# Side-chain swaps in a nanobody against a bacterial heme iron utilization protein

The site on this bacterial heme iron utilization protein is mostly helical, with methionines and other nonpolar residues set among histidines, acids and bases. The chemical problem for a nanobody was to cover the greasy surface without stranding the polar groups beside it. All structures and outcomes below are model predictions, and none was tested at the bench.

Target sequence: MSQLSDFTIEEKTRMIEHMNDDHSDACLLYVQHYGEHIDAVNAKMINITRVQMDIEAVRSDGDVFNYTYEFEAPLKSVEHAAKHLAEMVYSVTDNKQL

Starting nanobody: DVQLVESGGGLVHPGGSLRLSCAASGRTFIINDVGWFRQAPGKDREFVAAIFSFFGLTYYADSVQGRFTISRDNDKNSVYLQMNSLKPEDTAVYYCAAERGSPGDLGEDEFDYWGRGTQVTVSS

Backbone model:
């Protein structure tokens, strides 16, 4: 079990705002691919902890829903989160090249 | 594939400033970590600065900390290195590099895509 406290408010704000400002396409990809919600057309991150991230998504018909992705292991740091979230995108885009 | 082109190099007096640009093409640039490396004549290439694809995390070599600032503009698929208070020791060819997205440290072994380099000369 993780012995680390959750990310600070400042760390969460940094991660959430950056994902929404610069990587909204990644947020959508997580919902579409990992959540298997192919009908989602928009997404934004609403929370992140060491063990999960929560994403608000919108379907093509306008319905709004929440998706939670549980990490396989607790995130150790903001740096670990950055690399893990980027790897999740890279894994999907590499498959598209085949 | 990612293609990287550096620009902004030139000749400048000590204490001056330059802004290097790294423009990228390719559909995966905005998710790659980007780094700047430099190589002076007769020396090994060394790490200068990096910016992570996510969360805007930055890292700097001790020799440039406080003088150089790395930034990213995803709309322009570009990364910048603002170099202030330049010293003769900063004279080198500066290379932009992009990581293939594997988790790792900031060593040059982790970077797969490299530009051709741009010359920076700091001289009186």
């Amino acid at each position: 079990m993780s012995q680390l406290s959750d990310f600070t408010i400042e760390e969460k704000t940094r991660m959430i705002e950056h994902m929404n400002d610069d990587h909204s396409d990644a947020c959508l990809l997580y919902v579409q691919h990992y959540g298997e919600h192919i009908d989602a057309v928009n997404a934004k991150m609403i929370n992140i902890t060491r063990v999960q991230m929560d994403i608000e998504a919108v379907r093509s018909d306008g319905d709004v829903f929440n998706y939670t992705y549980e990490f396989e292991a607790p995130l150790k740091s903001v740096e670990h989160a950055a690399k893990h979230l980027a790897e999740m995108v890279y894994s999907v885009t590499d498959n598209k090249q085949l | 594939d990612v293609q990287l082109v550096e620009s902004g190099g030139g000749l400048v007096h000590p204490g001056g400033s330059l802004r290097l640009s790294c423009a990228a093409s390719g559909r995966t640039f905005i998710i790659n970590d980007v780094g700047w490396f430099r190589q002076a004549p007769g020396k090994d290439r060394e790490f200068v600065a990096a910016i992570f694809s996510f969360f805007g995390l930055t890292y700097y070599a001790d020799s440039v900390q406080g003088r150089f600032t790395i930034s990213r503009d995803n709309d322009k698929n570009s990364v910048y290195l603002q170099m202030n208070s330049l010293k003769p020791e900063d004279t080198a060819v500066y290379y932009c590099a992009a990581e293939r997205g594997s988790p790792g440290d900031l060593g040059e072994d982790e970077f797969d895509y490299w530009g051709r380099g741009t010359q920076v000369t700091v001289s009186s």

Numbering runs sequentially along each chain and follows no antibody scheme. Each step changed the current lead, initially the starting nanobody, and was compared with it.

## 1. F to L at position 55

The variant with F to L at position 55 was predicted to be much the weaker binder. In CDR2, F55 had rested against the target's M15, H18, M19, V78, A81 and A82, while its backbone hydrogen-bonded to R14 and H18. With leucine, the nanobody could not be placed reliably. A smaller, branched side chain probably filled this largely nonpolar pocket less well.

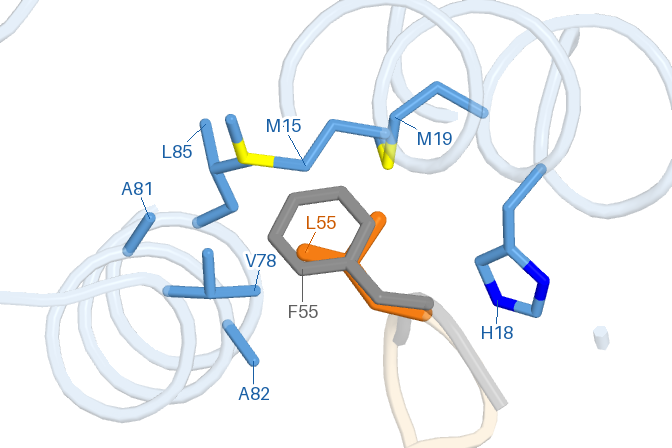
F to L at position 55 near target M15, M19 and V78, with the old side chain gray, the new one orange and target residues blue. Only one of the repeated predictions is pictured each time, with dashes for its possible hydrogen bonds; the discussion ignores those that don't recur across predictions.

## 2. L to F at position 57

With L to F at position 57, predicted recognition of the target deteriorated sharply. L57, also in CDR2, had touched the target's V78 and E79, and the variant had no dependable binding geometry. The rigid ring may have been too bulky for that spot.

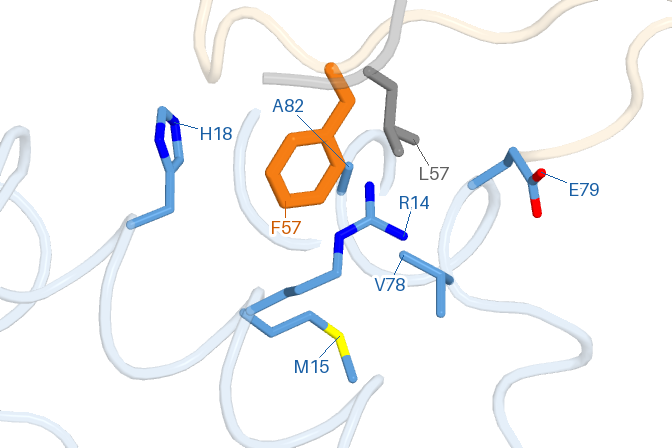
L to F at position 57, with target V78, E79 and A82.

## 3. F to I at position 52

After F to I at position 52, the current lead remained by far the better predicted binder. F52 in CDR2 had lain against the target's E79, A82 and K83, whereas isoleucine left the docking uncertain. A flat ring can cover the carbon stems of glutamate and lysine, which a compact, branched group perhaps could not do.

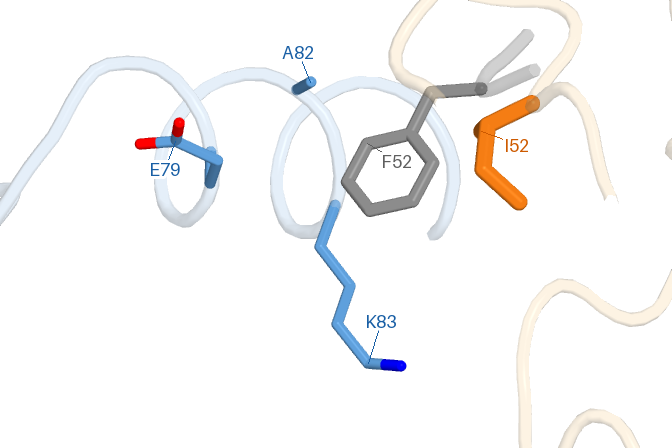
F to I at position 52, with target E79, A82 and K83.

## 4. F to W at position 55

Tried F to W at position 55; binding dropped, per the model. The loss was smaller than with leucine, but no trustworthy arrangement replaced the fit of F55 between the target's M15, M19 and V78. Aromatic character may have partly compensated for an oversized ring.

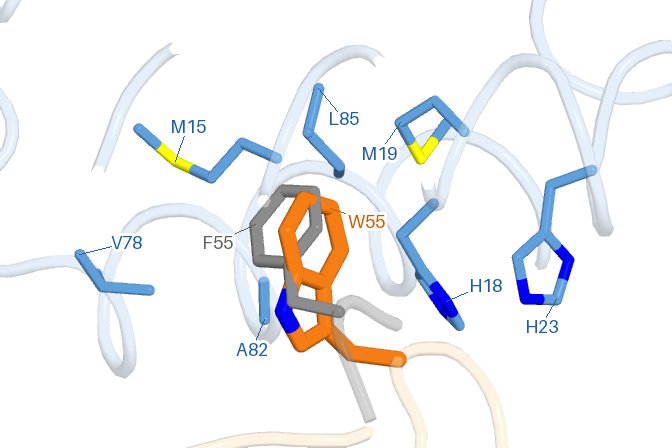
F to W at position 55, with target M15, H18, M19 and V78.

## 5. F to I at position 55

Set against the current lead, the variant with F to I at position 55 was predicted to bind far more weakly. Its position on the target was unresolved. Isoleucine, like leucine, is nonpolar, so greasiness alone seemed insufficient for the pocket that F55 had occupied.

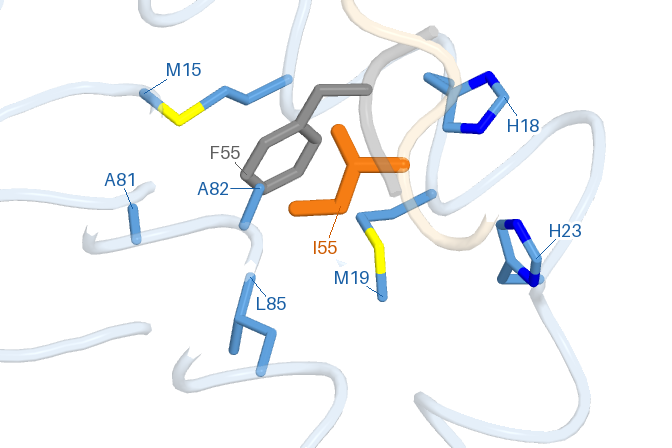
F to I at position 55, with target M15, M19, A82 and L85.

## 6. F to K at position 55

Logged F to K at position 55. Predicted affinity worsened greatly, and no credible complex emerged. Lysine removed the ring and would have brought a positive charge toward the target's methionines and R14, a likely mismatch.

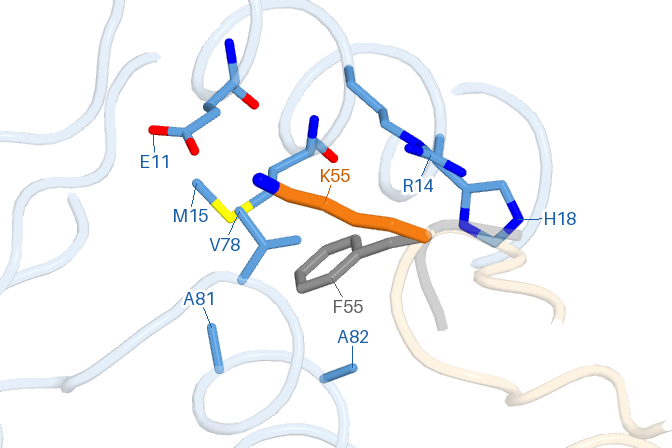
F to K at position 55, overlaid on the earlier design's pose, with target R14, M15 and H18.

## 7. Swaps at positions 33, 52, 54 and 55

This variant combined D to W at position 33, F to K at position 52, F to L at position 54 and F to Y at position 55. It was predicted to be a far weaker binder, with no settled placement.

D33 in CDR1 had formed a salt bridge with the target's K83, which tryptophan could not make. F54 had covered the target's M19, H23, A82, L85 and A86. With the whole CDR2 phenylalanine cluster changed too, no single swap could be blamed.

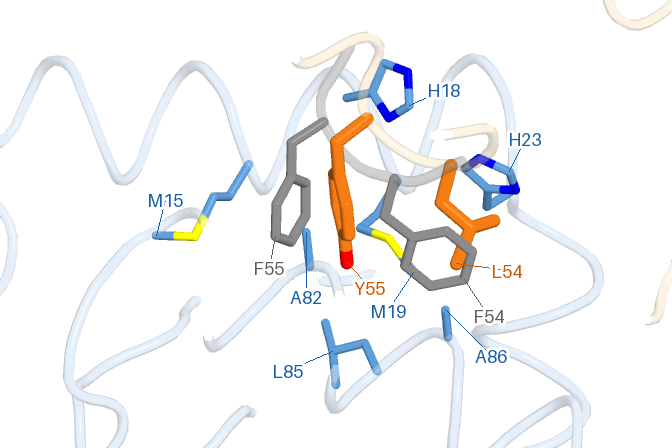
F to Y at position 55 and F to L at position 54, overlaid on the earlier design's pose, with target M19, H23 and L85.

## 8. S to D at position 53

With S to D at position 53, modelled recognition continued essentially unaltered. The backbone of S53 in CDR2 had hydrogen-bonded to the target's H23, and that of D53 bonded to H18 instead. Both bonds used the main chain, which may explain why the added charge mattered little. The swap was not kept.

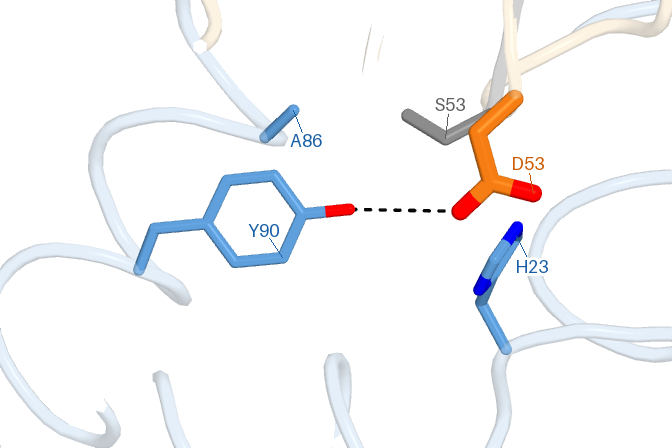
S to D at position 53, with target H23, A86 and Y90.

## 9. F to E at position 52

Following F to E at position 52, the current lead was still the better predicted binder. The ring's contacts with the target's E79, A82 and K83 gave way to an ill-defined complex. Glutamate cost less than isoleucine had, conceivably because K83 offered an opposite charge, but no reliable structure supported that idea.

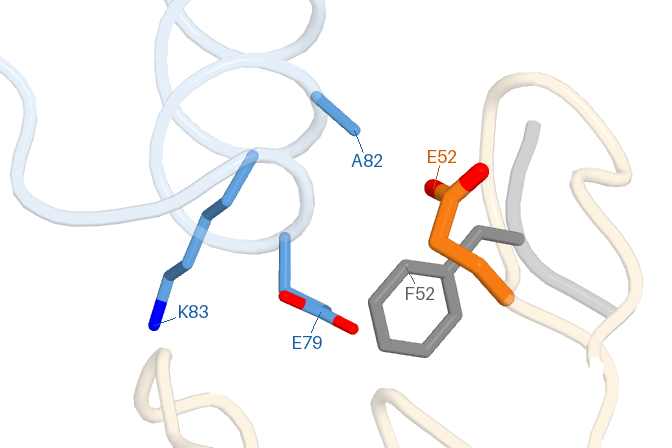
F to E at position 52, with target E79, A82 and K83.

## 10. I to Y at position 31

Tried I to Y at position 31; predicted binding rose. I31 in CDR1 had touched the target's V89 and Y90. Tyrosine kept those contacts, reached H23 and A26, and hydrogen-bonded to the backbone of A26. A long ring with a polar tip appeared to suit this mixed surface, and the variant became the current lead.

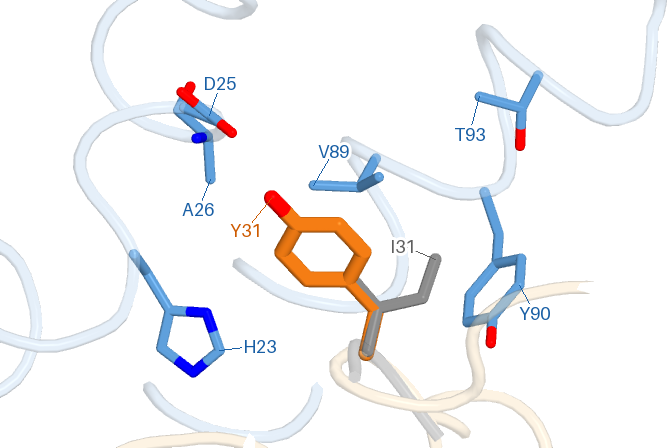
I to Y at position 31, with target H23, A26, V89 and Y90.

## 11. G to F at position 104

The variant with G to F at position 104 and the current lead were predicted to bind about equally. G104 in CDR3 had only grazed the target's K83, and phenylalanine settled against it. Covering one flexible lysine apparently added little, and glycine stayed.

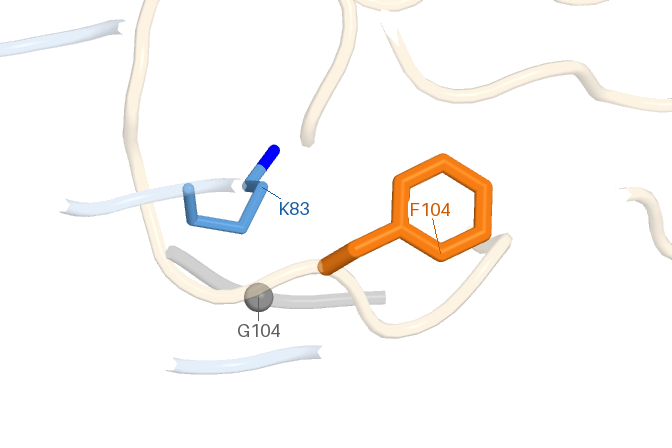
G to F at position 104, with target K83.

## 12. Y to K at position 31

Logged Y to K at position 31. Computed affinity worsened. K31 formed a salt bridge with the target's D25, stayed against V89 and Y90, and made a backbone hydrogen bond to Y90. However, it lost tyrosine's contacts with H23 and A26, including the hydrogen bond to A26. The charge pair seemed not to repay that loss, so Y31 was retained.

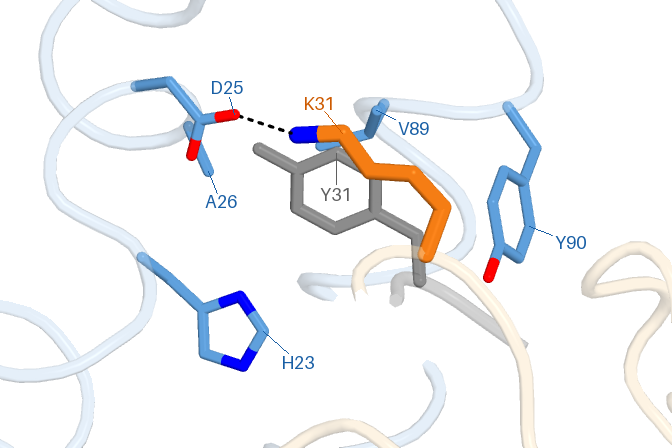
Y to K at position 31, with target H23, D25 and A26.

## 13. E to N at position 99

The variant with E to N at position 99 was predicted to be the stronger binder. E99 in CDR3 had formed a salt bridge with the target's K83, while N99 merely brushed Y90. The nanobody's R100 also lost a salt bridge with the target's D94.

The gains lay elsewhere, on the target's C-terminal tail. The nanobody's V2 met L98, T28 met Q97, and R27 hydrogen-bonded to the backbone of N95. Removing the charge may have let the complex resettle, though the local contacts did not explain the result. This became the current lead.

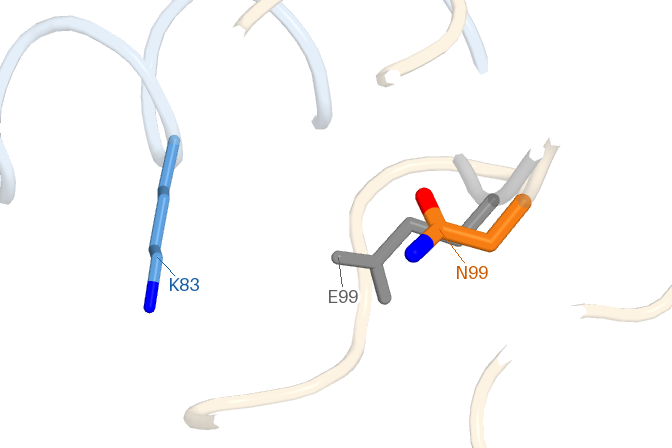
E to N at position 99, with target K83.

## 14. Y to I at position 31

With Y to I at position 31, restoring the starting residue, predicted recognition deteriorated steeply. Y31 had touched the target's H23, A26, V89 and Q97 and hydrogen-bonded with A26 and Y90. Isoleucine reached only V89 and Y90. The tail contacts of the nanobody's V2, R27 and T28 also vanished, suggesting that tyrosine helped hold that arrangement. Y31 stayed.

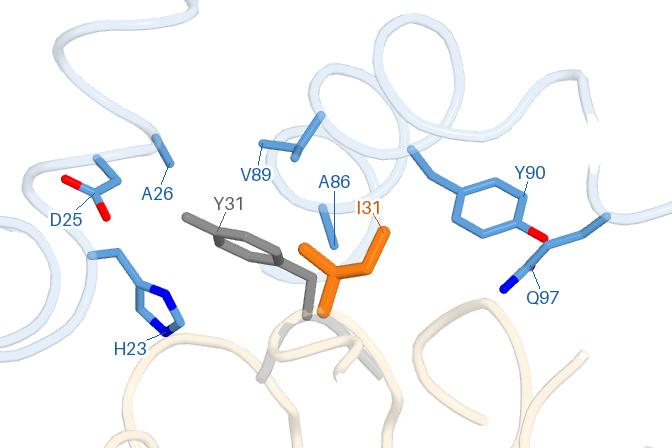
Y to I at position 31, with target A26, V89, Y90 and Q97.

## 15. Swaps at positions 30, 53, 99 and 100

With I to R at position 30, S to I at position 53, N to K at position 99 and R to L at position 100, the current lead was outperformed in the prediction. All of these swaps were carried forward.

I30 in CDR1 had scarcely reached the target's H23, whereas R30 formed a salt bridge with D25 and hydrogen-bonded to the backbone of D22. I53 kept the backbone bond to H23 and added contact with the target's Y90. K99, like N99, only skimmed Y90. L100 gave up arginine's backbone bond to Y90 and its close contact with Y90 and L98.

Elsewhere, the nanobody's Y31 gained a hydrogen bond to H23 and contact with D25, and R27 met Q97, while V2 and T28 lost their hold on the tail. Charge pairing and extra nonpolar cover were plausible contributors, but no swap was tested alone.

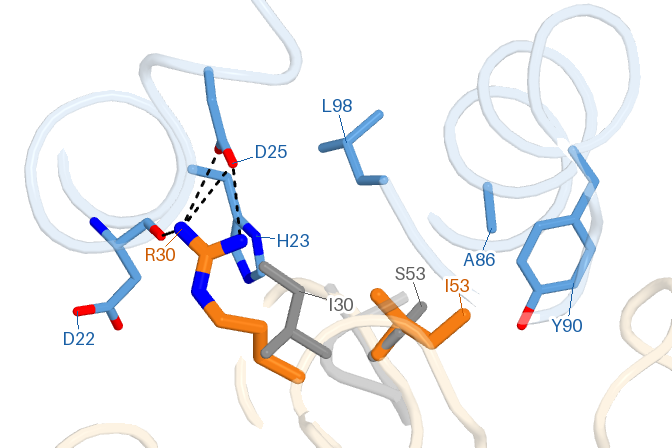
S to I at position 53 and I to R at position 30, with target D22, H23, D25 and Y90.

## 16. Swaps at positions 27, 31, 33 and 102

Tried R to W at position 27, Y to R at position 31, D to Y at position 33 and S to T at position 102; modelled binding dropped heavily. The variant could not be docked with confidence and was set aside.

R27 had bonded to the backbone of the target's K96 and touched Q97, and Y31 had spanned H23, D25, A26, V89 and L98. D33 and S102 had been only marginally in contact with the target's Y90. Losing Y31 was a likely cause, given the earlier steps, but its share could not be separated.

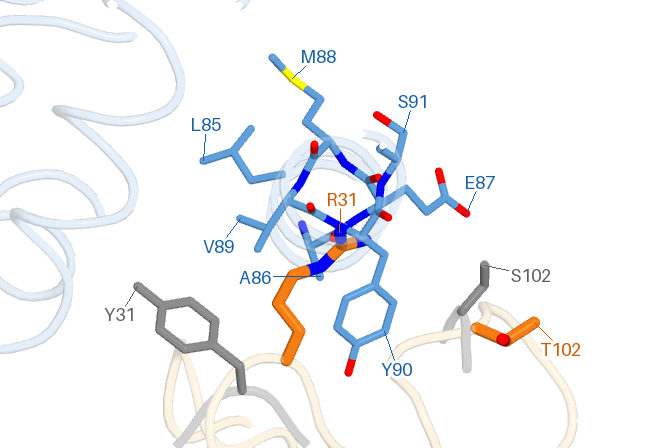
Y to R at position 31 and S to T at position 102, overlaid on the earlier design's pose, with target A86, V89 and Y90.

## 17. Y to K at position 31

Against the current lead, the variant with Y to K at position 31 was predicted to bind much more weakly. K31 paired with the target's D25 and touched L98, but lost tyrosine's contacts with H23, A26, V89 and Y90. The nanobody's R30 lost its own salt bridge with D25, so the two bases may have competed for one acid. R27 also left the target's Q97. New contacts from R30 to D22, I53 to H18 and L100 to K96 did not appear to compensate, and the swap was dropped.

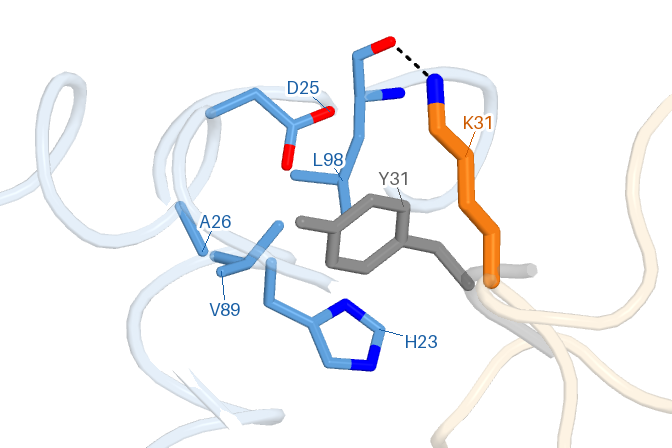
Y to K at position 31, with target H23, D25, A26, V89 and L98.

## The final design and what the target favors

The best design came from step 15 and differed from the start by R30, Y31, I53, K99 and L100. It was predicted to bind far better than the starting nanobody, with moderate confidence in the modelled interface.

Final nanobody: DVQLVESGGGLVHPGGSLRLSCAASGRTFRYNDVGWFRQAPGKDREFVAAIFIFFGLTYYADSVQGRFTISRDNDKNSVYLQMNSLKPEDTAVYYCAAKLGSPGDLGEDEFDYWGRGTQVTVSS

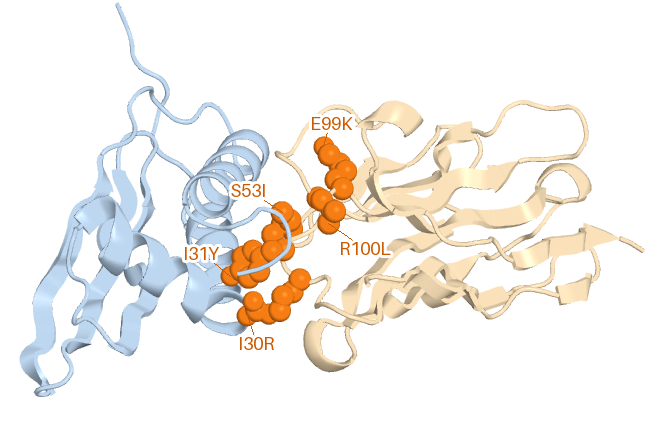
The whole final complex, with the target pale blue, the nanobody pale orange and side chains that differ from the start as orange spheres.

The predictions favored a nonpolar CDR2 core. Phenylalanine at position 55 suited the pocket around the target's M15, M19 and V78 better than any smaller, larger or charged replacement tried. Phenylalanine was also preferred at position 52, and leucine over phenylalanine at 57. F54 covered the neighboring surface around the target's L85, although it was never changed alone.

In CDR1, they favored tyrosine at position 31, with a ring to span the target's H23, A26 and V89 and a hydroxyl for hydrogen bonding. R30 beside the target's D25 and I53 against its Y90 belonged to a favored combination, without individual proof. R27 held the target's tail, and P103 in CDR3 rested against K83, A86 and Y90.

The models argued against replacing the ring at position 52 or 55, or putting isoleucine or lysine at 31. Nor did they reward salt bridges for their own sake: asparagine was preferred to an ion-paired glutamate at position 99, and a new charge pair at 31 did not make up for the loss of tyrosine.